The target is fatty acid-binding protein 1-like, from Watersipora subatra.

Target sequence: MSVAQSFVGTWKIDNDASENLGNYLEAIGLAGDMIEGAVQAETYVEWSVNGDKITQTMKAKGNSHETTFTLGNEFSETLAGGRVYQTTFTEEGGKLVRTQKGSPYNCTSTTELVGGQLVETRTCESSPPVSCVRKMIRV

Starting minibinder sequence: QNNKIPDYKKIYEELKEIAKKNKGNPEKTLEEAKKLLESKGINVVFVEAKRELIKVNGKLVEGTVYYIIIDPEDIGLVPIKIEQN

The two are predicted to dock like this:
Amino acid sequence: MSVAQSFVGTWKIDNDASENLGNYLEAIGLAGDMIEGAVQAETYVEWSVNGDKITQTMKAKGNSHETTFTLGNEFSETLAGGRVYQTTFTEEGGKLVRTQKGSPYNCTSTTELVGGQLVETRTCESSPPVSCVRKMIRV
Amino acid sequence: QNNKIPDYKKIYEELKEIAKKNKGNPEKTLEEAKKLLESKGINVVFVEAKRELIKVNGKLVEGTVYYIIIDPEDIGLVPIKIEQN
């Protein structure tokens, strides 16, 4: 069973169990009142697999954003501010690794199943580097 | 569109000014808010205005609450809330 196959289903972000999310958001420019609202946000992640295509769907308030990829295949990903990253997903040591190369700095995320929860660690190579951990509960 | 992280703090203050400028016209507020965010390369996923109780100076009063969901980063969707009495 592939790493991504083990993620299939719907997961609710456990904001209380998340680590350093507020400092991470502040480091990427999300200010005061926005940070309080964002940290309290009810967001879900859905994973699905169809053949070699893996789809991650972020959901909030009945709306969603999907990213579909194949392991090892680099693709262009556009983020806020018109930033374009070259993104690759790989599997390493039971983890799904998202590597983003672009400007102003590179970022890496790892996602793994730990004790029945999804745990995503994200690190950006800012100056100084910033990281956070998000934990998610199957629903 | 400048390949840089948006100045979210400044944008948030501009969103509050849009709500202030268009007090009493929630549809115009949402339209202008969406245009502002998109002009900064920020994808707007959802906008809504609701009449709700909000806390002002320790007191609950009825006001307009703007719910905006954006996709700012690869950290997922981010809800924004703006309260106006």
């Amino acid at each position: 069973m592939s790493v991504a196959q083990s993620f299939v289903g719907t997961w609710k972000i456990d904001n209380d169990a998340s680590e350093n999310l507020g400092n991470y958001l502040e480091a990427i420019g999300l200010a005061g009142d926005m940070i309080e609202g964002a940290v309290q946000a009810e967001t879900y992640v859905e994973w699905s697999v169809n053949g070699d295509k893996i789809t991650q769907t972020m959901k909030a308030k009945g709306n969603s954003h999907e990213t579909t990829f194949t392991l090892g295949n680099e693709f262009s990903e556009t983020l806020a501010g018109g930033r374009v990253y070259q993104t690759t997903f790989t599997e390493e040591g039971g983890k799904l690794v998202r590597t983003q190369k672009g400007s102003p700095y590179n970022c890496t995320s790892t996602t793994e199943l730990v004790g029945g929860q999804l745990v995503e660690t994200r690190t950006c190579e800012s100056s100084p580097p910033v990281s956070c951990v998000r934990k998610m509960i199957r629903v | 569109q400048n390949n840089k992280i948006p100045d979210y703090k400044k944008i948030y203050e501009e969103l509050k000014e849009i709500a202030k400028k268009n007090k009493g016209n929630p549809e115009k507020t949402l339209e202008e808010a969406k245009k502002l965010l998109e002009s900064k390369g920020i994808n707007v996923v959802f906008v809504e205005a609701k009449r709700e109780l909000i806390k002002v100076n320790g007191k609950l009063v009825e006001g307009t609450v703007y719910y905006i969901i954006i996709d700012p980063e690869d950290i997922g969707l981010v809800p924004i809330k703006i309260e106006q009495n």

All structures here, and the binding outcomes drawn from them, are computed rather than measured.

## Trial 1: Position 4

The binder changes lysine 4 to serine, at a loop position that only grazes the target's Ala80, Gly81 and Arg83. The variant ranks about the same. Ser4 is equally peripheral, suggesting that neither side chain contributes much. The starting design remains the template, the best design so far, on which each trial builds.

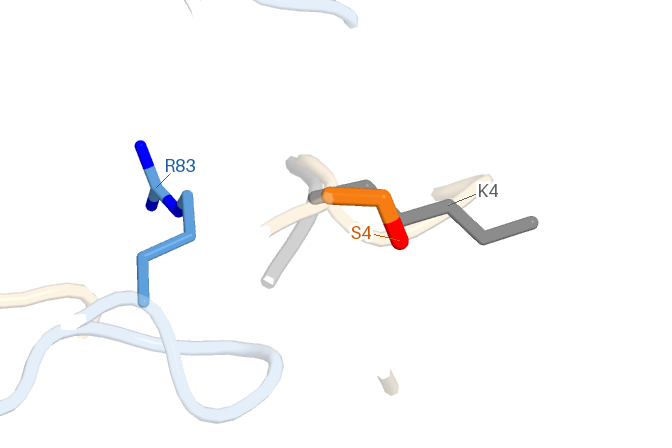
Lysine 4 to serine near target Arg83, with the old side chain gray, the new one orange and target residues blue. Only one of the repeated predictions is pictured each time, with dashes for its possible hydrogen bonds; only those that persist from model to model count as bonds in the text.

## Trial 2: Positions 6, 12 and 46

This trial changes proline 6 to threonine, tyrosine 12 to histidine and phenylalanine 46 to asparagine. On the target, Pro6 touches Ala80 and Gly81, Tyr12 touches Asp33 and Met34, and Phe46 meets Asn63. The variant is a poorer predicted binder. It cannot be placed reliably, so no single change can be blamed.

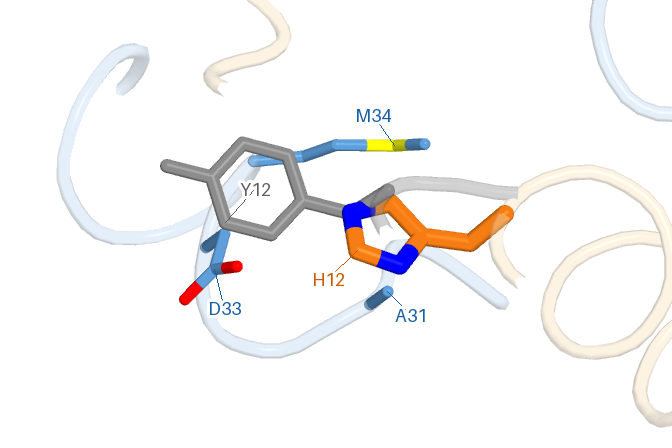
Tyrosine 12 to histidine, with target Ala31, Asp33 and Met34.

## Trial 3: Positions 12, 74 and 80

The changes are tyrosine 12 to leucine, aspartate 74 to proline and isoleucine 80 to arginine. Tyr12 and Ile80 both touch target Met34, while the loop residue Asp74 contacts the target's Arg98, hydrogen-bonds to its Gln100 and forms a salt bridge with its Arg122. The variant ranks far lower. Its pose is uncertain, though losing the carboxylate is one plausible cause.

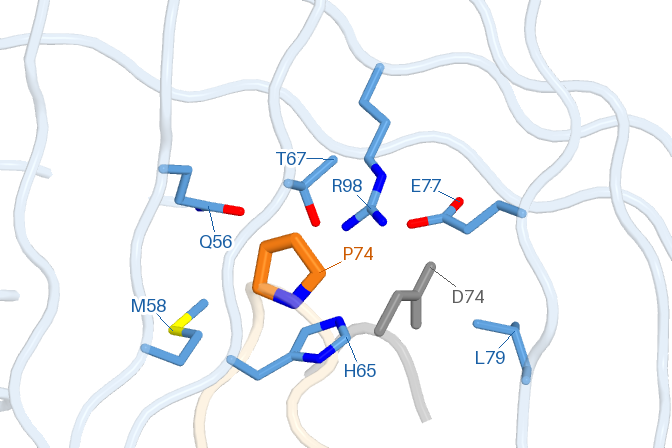
Aspartate 74 to proline, laid onto the template's pose near target His65, Leu79 and Arg98.

## Trial 4: Positions 3 and 74

Asparagine 3 to tyrosine accompanies aspartate 74 to glutamate. Asn3 shares a backbone hydrogen bond with target Gly81, and Asp74 pairs with target Arg122. The predicted effect is negative, and no dependable pose emerges. Glutamate keeps the charge but reaches farther, so length may matter, although Tyr3 could equally be responsible.

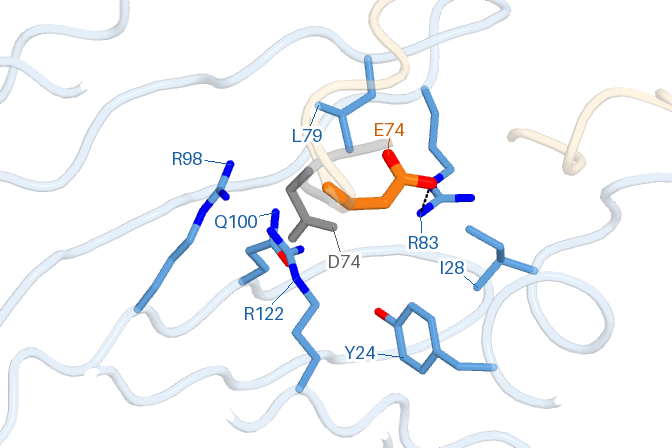
Aspartate 74 to glutamate, with target Arg98, Gln100 and Arg122.

## Trial 5: Position 78

The sole change, valine 78 to serine, affects a strand residue resting against target Ala38. It is expected to reduce affinity. The modelled complex is too uncertain to show new contacts, but a polar hydroxyl probably suits this nonpolar helix surface less well than valine does.

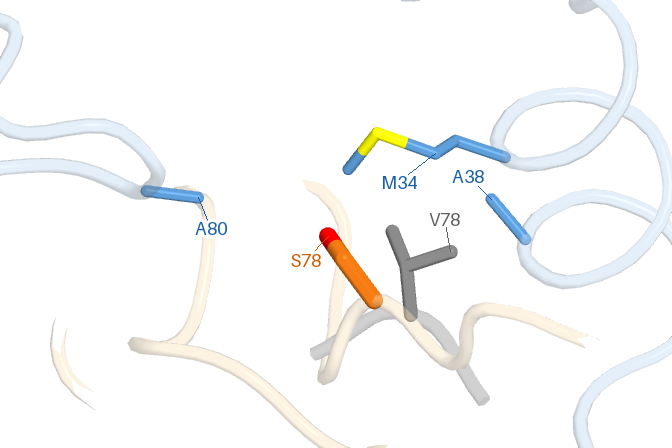
Valine 78 to serine, with target Met34, Ala38 and Ala80.

## Trial 6: Position 69

Changing isoleucine 69 to valine shortens a strand residue that touches target Lys61. The ranking hardly moves, and the template stays. Val69 meets target Thr43 instead, and binder Glu48 forms a salt bridge with target Lys61. Contacts with target Ala38 and Ala60 are lost, so gains and losses may cancel.

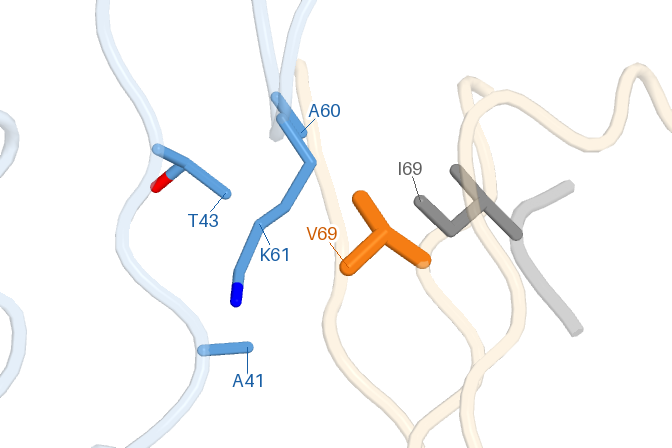
Isoleucine 69 to valine, with target Thr43, Ala60 and Lys61.

## Trial 7: Positions 8, 40 and 41

This trial combines tyrosine 8 to methionine, lysine 40 to asparagine and glycine 41 to leucine. Tyr8, in the first helix, lies against target Gly29, Leu30 and Met34. Lys40 brushes target Gly81, to which Gly41 makes a backbone hydrogen bond. The variant ranks lower, with an unreliable pose. Losing either the aromatic ring or glycine's backbone freedom could be the reason.

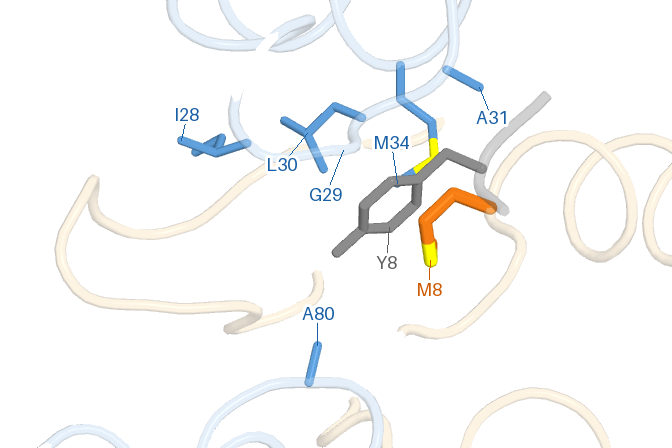
Tyrosine 8 to methionine, with target Gly29, Leu30 and Met34.

## Trial 8: Position 46

The change is phenylalanine 46 to glycine, in the first strand, where the old residue contacts target Asn63. The variant ranks far higher and becomes the template.

Gly46 scarcely reaches the target, but binder Ile69 and Leu77 now touch target Asn63, and binder Tyr67 meets target Lys61. The bulky ring may have been holding these neighbours away. A residue can make a contact and still hinder the overall fit.

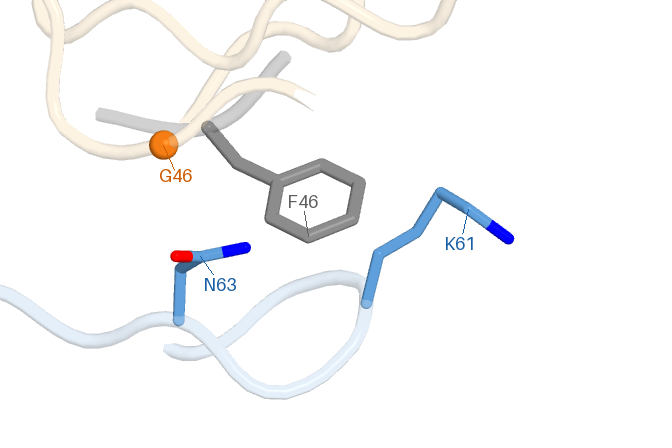
Phenylalanine 46 to glycine, with target Lys61 and Asn63.

## Trial 9: Position 72

Proline 72 to phenylalanine alters a loop residue whose backbone hydrogen-bonds to target Ala80. Predicted binding is essentially unchanged, so proline stays. Phe72 lies against target Leu25, Ile28, Gly29 and Leu30, but the backbone bonds from binder positions 3 and 72 disappear, perhaps offsetting the added packing.

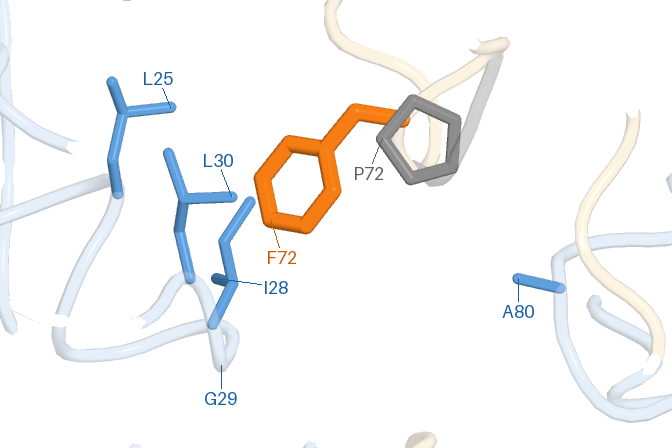
Proline 72 to phenylalanine, with target Leu25, Ile28, Leu30 and Ala80.

## Trial 10: Positions 3, 46 and 73

The changes are asparagine 3 to glutamate, glycine 46 to tyrosine and glutamate 73 to aspartate. Asn3 bonds to target Gly81, Gly46 sits near target Asn63, and Glu73 touches target Ile28 while pairing with target Arg83. The result is a poorer predicted binder.

Asp73 forms salt bridges with target Arg83 and Arg122, but Glu3 loses the backbone bond. Tyr46 meets target Lys61, and binder Tyr67 and Ile69 lose the contacts gained in trial 8. Renewed bulk at position 46 is a likely, though unisolated, cause.

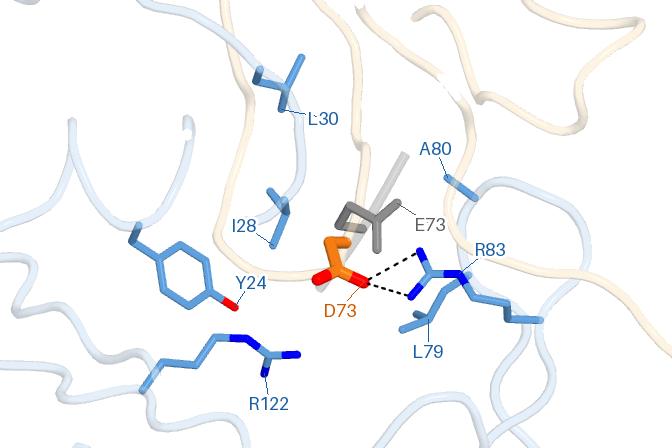
Glutamate 73 to aspartate, with target Ile28, Arg83 and Arg122.

## Trial 11: Positions 43 and 71

Two loop changes come together: asparagine 43 to leucine and aspartate 71 to lysine. Asn43 has no consistent target contact, whereas Asp71 touches and hydrogen-bonds to target His65. The pair is expected to enhance affinity and enters the template.

Lys71 still touches that histidine without the hydrogen bond, Leu43 grazes it, and binder Lys40 gains a backbone bond to target Gly81. Removing a negative charge near target Glu77 may help, but the two changes cannot be separated.

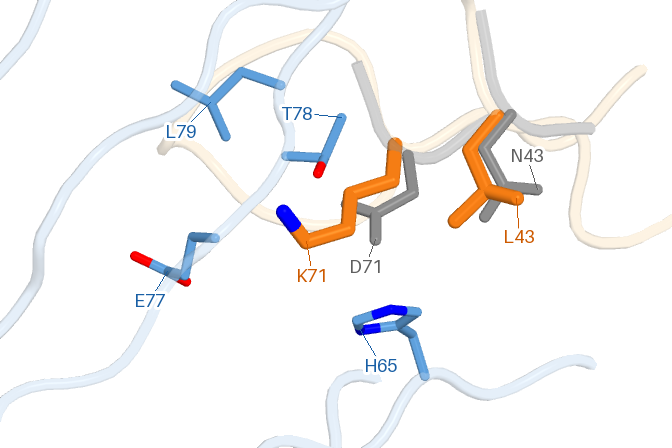
Aspartate 71 to lysine and asparagine 43 to leucine, with target His65 and Glu77.

## Trial 12: Positions 67 and 71

This trial changes tyrosine 67 to histidine and lysine 71 to phenylalanine. The old residues touch target Lys61 and His65, respectively. The predicted effect is neutral, and neither change is kept. Both contacts persist, suggesting that position 71 does not require a positive charge.

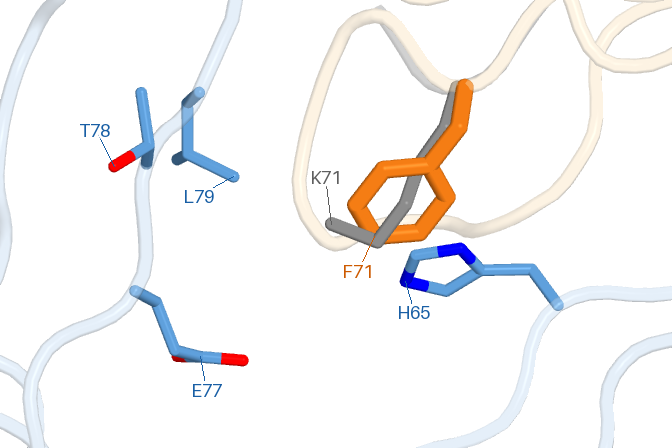
Lysine 71 to phenylalanine, with target His65, Glu77 and Leu79.

## Trial 13: Positions 69, 71 and 75

The changes are isoleucine 69 to leucine, lysine 71 to histidine and isoleucine 75 to tryptophan. Ile69 touches target Lys61 and Asn63, and Lys71 touches target His65. The loop residue Ile75 meets target Tyr24 and Leu25, with a backbone hydrogen bond to target Arg134. This better predicted binder becomes the template.

Trp75 keeps those interactions and adds packing against target Leu21, Arg122 and Arg134. Leu69 meets target Ala60 and Asn63, His71 stays on target His65, and binder Val78 gains target Leu30 and Met34. The broad indole ring plausibly fills its site more completely, although the credit belongs to the combination.

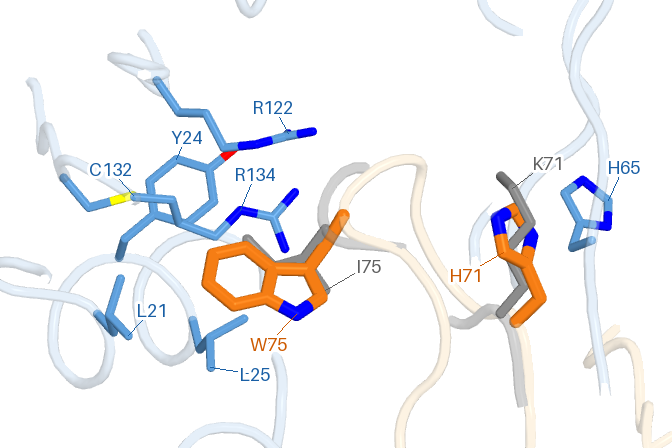
Isoleucine 75 to tryptophan and lysine 71 to histidine, with target Leu21, Tyr24, Leu25, His65 and Arg134.

## Trial 14: Position 73

Glutamate 73 to valine replaces the residue that touches target Ile28 and pairs with target Arg83. The variant ranks lower. Val73 contacts target Glu77 and Leu79 instead, and binder Asp74 also loses a salt bridge that it makes with target Arg98 in the template. Nonpolar packing apparently cannot repay the lost charge pairing.

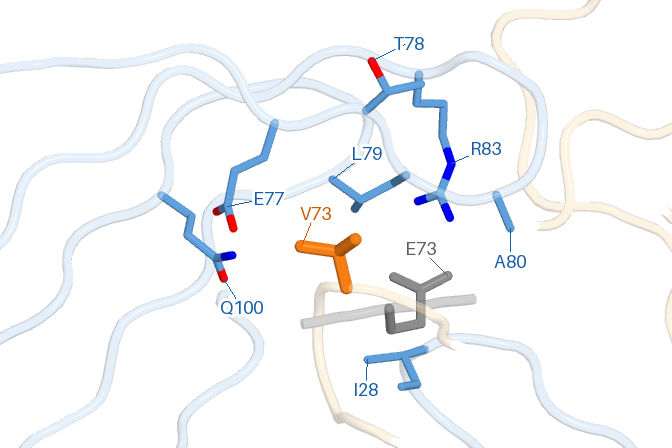
Glutamate 73 to valine, with target Ile28, Glu77, Leu79 and Arg83.

## Trial 15: Positions 75, 77 and 79

This trial combines tryptophan 75 to tyrosine, leucine 77 to phenylalanine and proline 79 to threonine. Trp75 spans the target's Leu21 helix and its Arg122 and Arg134, Leu77 lies along target Met58 to Ala60, and Pro79 touches target Gly37 and Ala41. The predicted effect is strongly negative.

Tyr75 no longer packs against the arginines, and Thr79 loses proline's contacts, while Phe77 keeps leucine's partners. Poorer fit at positions 75 and 79 is plausible, but crowding at 77 cannot be excluded.

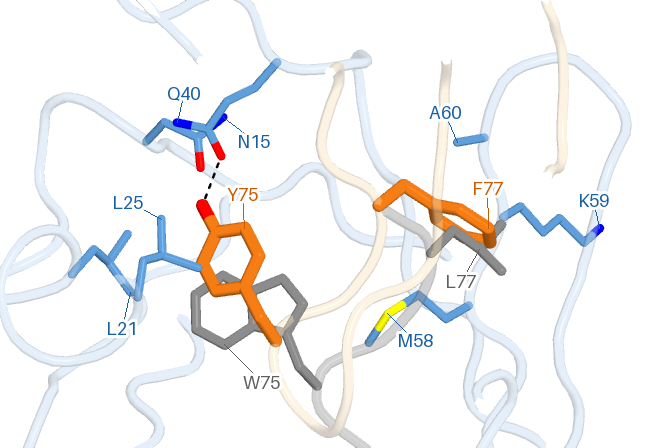
Tryptophan 75 to tyrosine and leucine 77 to phenylalanine, with target Leu21, Leu25, Met58 and Ala60.

## Trial 16: Positions 8, 41 and 42

The changes are tyrosine 8 to glutamate, glycine 41 to lysine and isoleucine 42 to valine. Tyr8 covers target Gly29, Leu30 and Met34, Gly41 bonds to target Gly81, and Ile42 skims target Ala80. The variant is a far poorer predicted binder and cannot be positioned with confidence. A charge against that nonpolar patch may be costly, though positions 8 and 41 again change together.

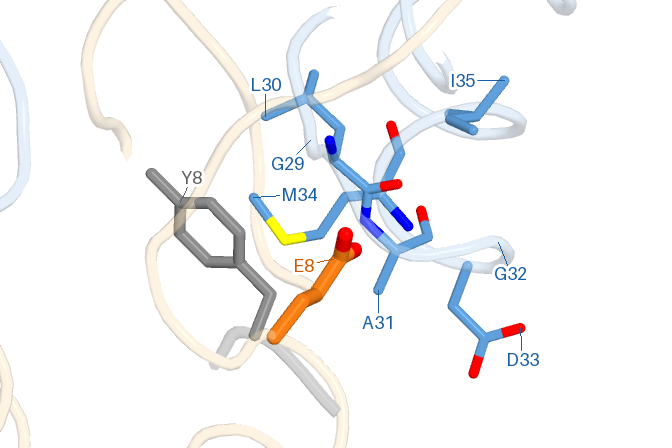
Tyrosine 8 to glutamate, laid onto the template's pose near target Leu30, Asp33 and Met34.

## Trial 17: Positions 53, 71 and 75

Leucine 53 to lysine joins histidine 71 to lysine and tryptophan 75 to isoleucine. Leu53 has no regular target partner, His71 touches target His65, and Trp75 occupies the site around target Leu21. Together the changes are expected to reduce affinity greatly.

Contacts at positions 53 and 71 are unaltered, but Ile75 gives up packing against target Leu21, Arg122 and Arg134. This supports a role for tryptophan without isolating it.

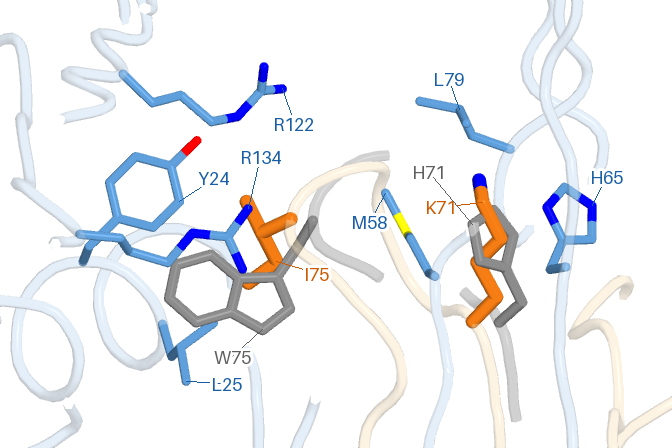
Tryptophan 75 to isoleucine and histidine 71 to lysine, with target Tyr24, Leu25, His65 and Arg134.

## Trial 18: Positions 45 and 74

This trial changes valine 45 to arginine and aspartate 74 to alanine. Val45 lightly touches target Asn63 and Ser64, while Asp74 pairs with target Arg98 and Arg122 and hydrogen-bonds to target Gln100. The variant ranks lower. Arg45 gains a hydrogen bond to target His65, but Ala74 makes only a backbone bond to target Arg122. The missing carboxylate probably outweighs the gain.

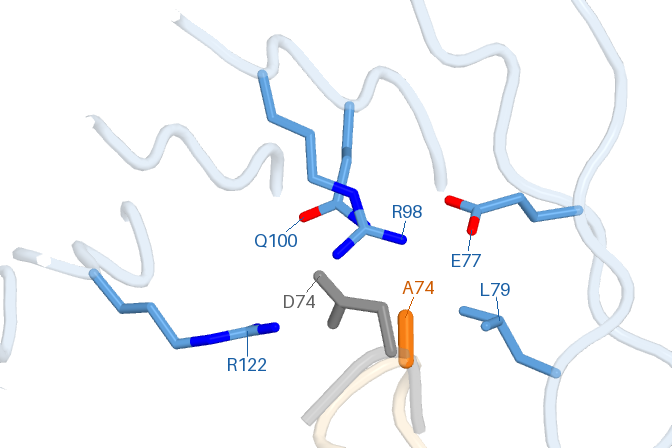
Aspartate 74 to alanine, with target Arg98, Gln100 and Arg122.

## Trial 19: Position 73

Glutamate 73 to lysine reverses the charge of the residue contacting target Ile28 and Arg83. The predicted effect is large and negative. The binder shifts, and Lys73 lies against target His65 and Glu77, with a backbone bond to target Thr78. Repulsion from target Arg83 is a likely cause.

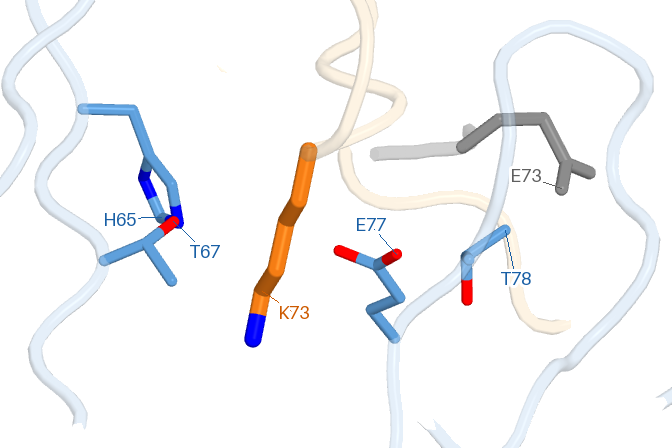
Glutamate 73 to lysine, with the template laid onto the new pose near target His65, Glu77 and Thr78.

## What the predictions favor

The best design comes from trial 13 and ranks far higher than the start. It carries Leu43, Gly46, Leu69, His71 and Trp75, and its interface is predicted with confidence.

Final sequence: QNNKIPDYKKIYEELKEIAKKNKGNPEKTLEEAKKLLESKGILVVGVEAKRELIKVNGKLVEGTVYYILIHPEDWGLVPIKIEQN

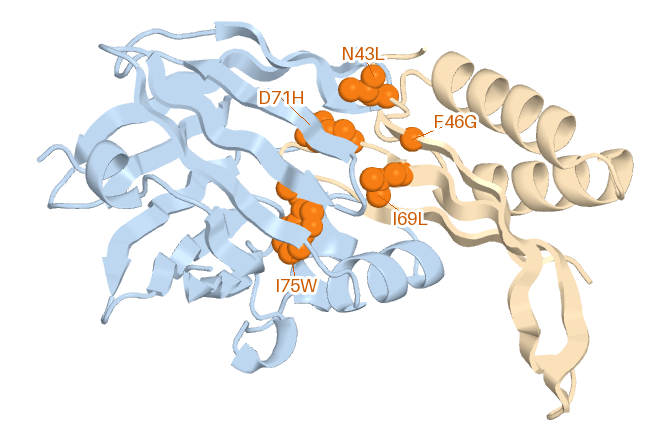
The final complex, with the target pale blue, the binder pale orange and side chains that differ from the start as orange spheres.

The predictions favor a binder loop that offers acidic residues to the target's arginines: Glu73 for target Arg83, and Asp74 for target Arg98 and Arg122. Beside them, a large aromatic Trp75 appears to suit target Leu21, Tyr24 and Leu25. Nonpolar Val78 is preferred to serine, and glycine at 46 to a bulky ring, while position 71 seems to accept varied side chains against target His65.

Combined changes also argue, less directly, for keeping the packing of binder Tyr8, Leu77 and Pro79, and the backbone bonds from binder Asn3 and Gly41 to target Gly81. The changes to avoid are those that remove or reverse the charges at 73 and 74, shrink residue 75, make 78 polar or return bulk to 46.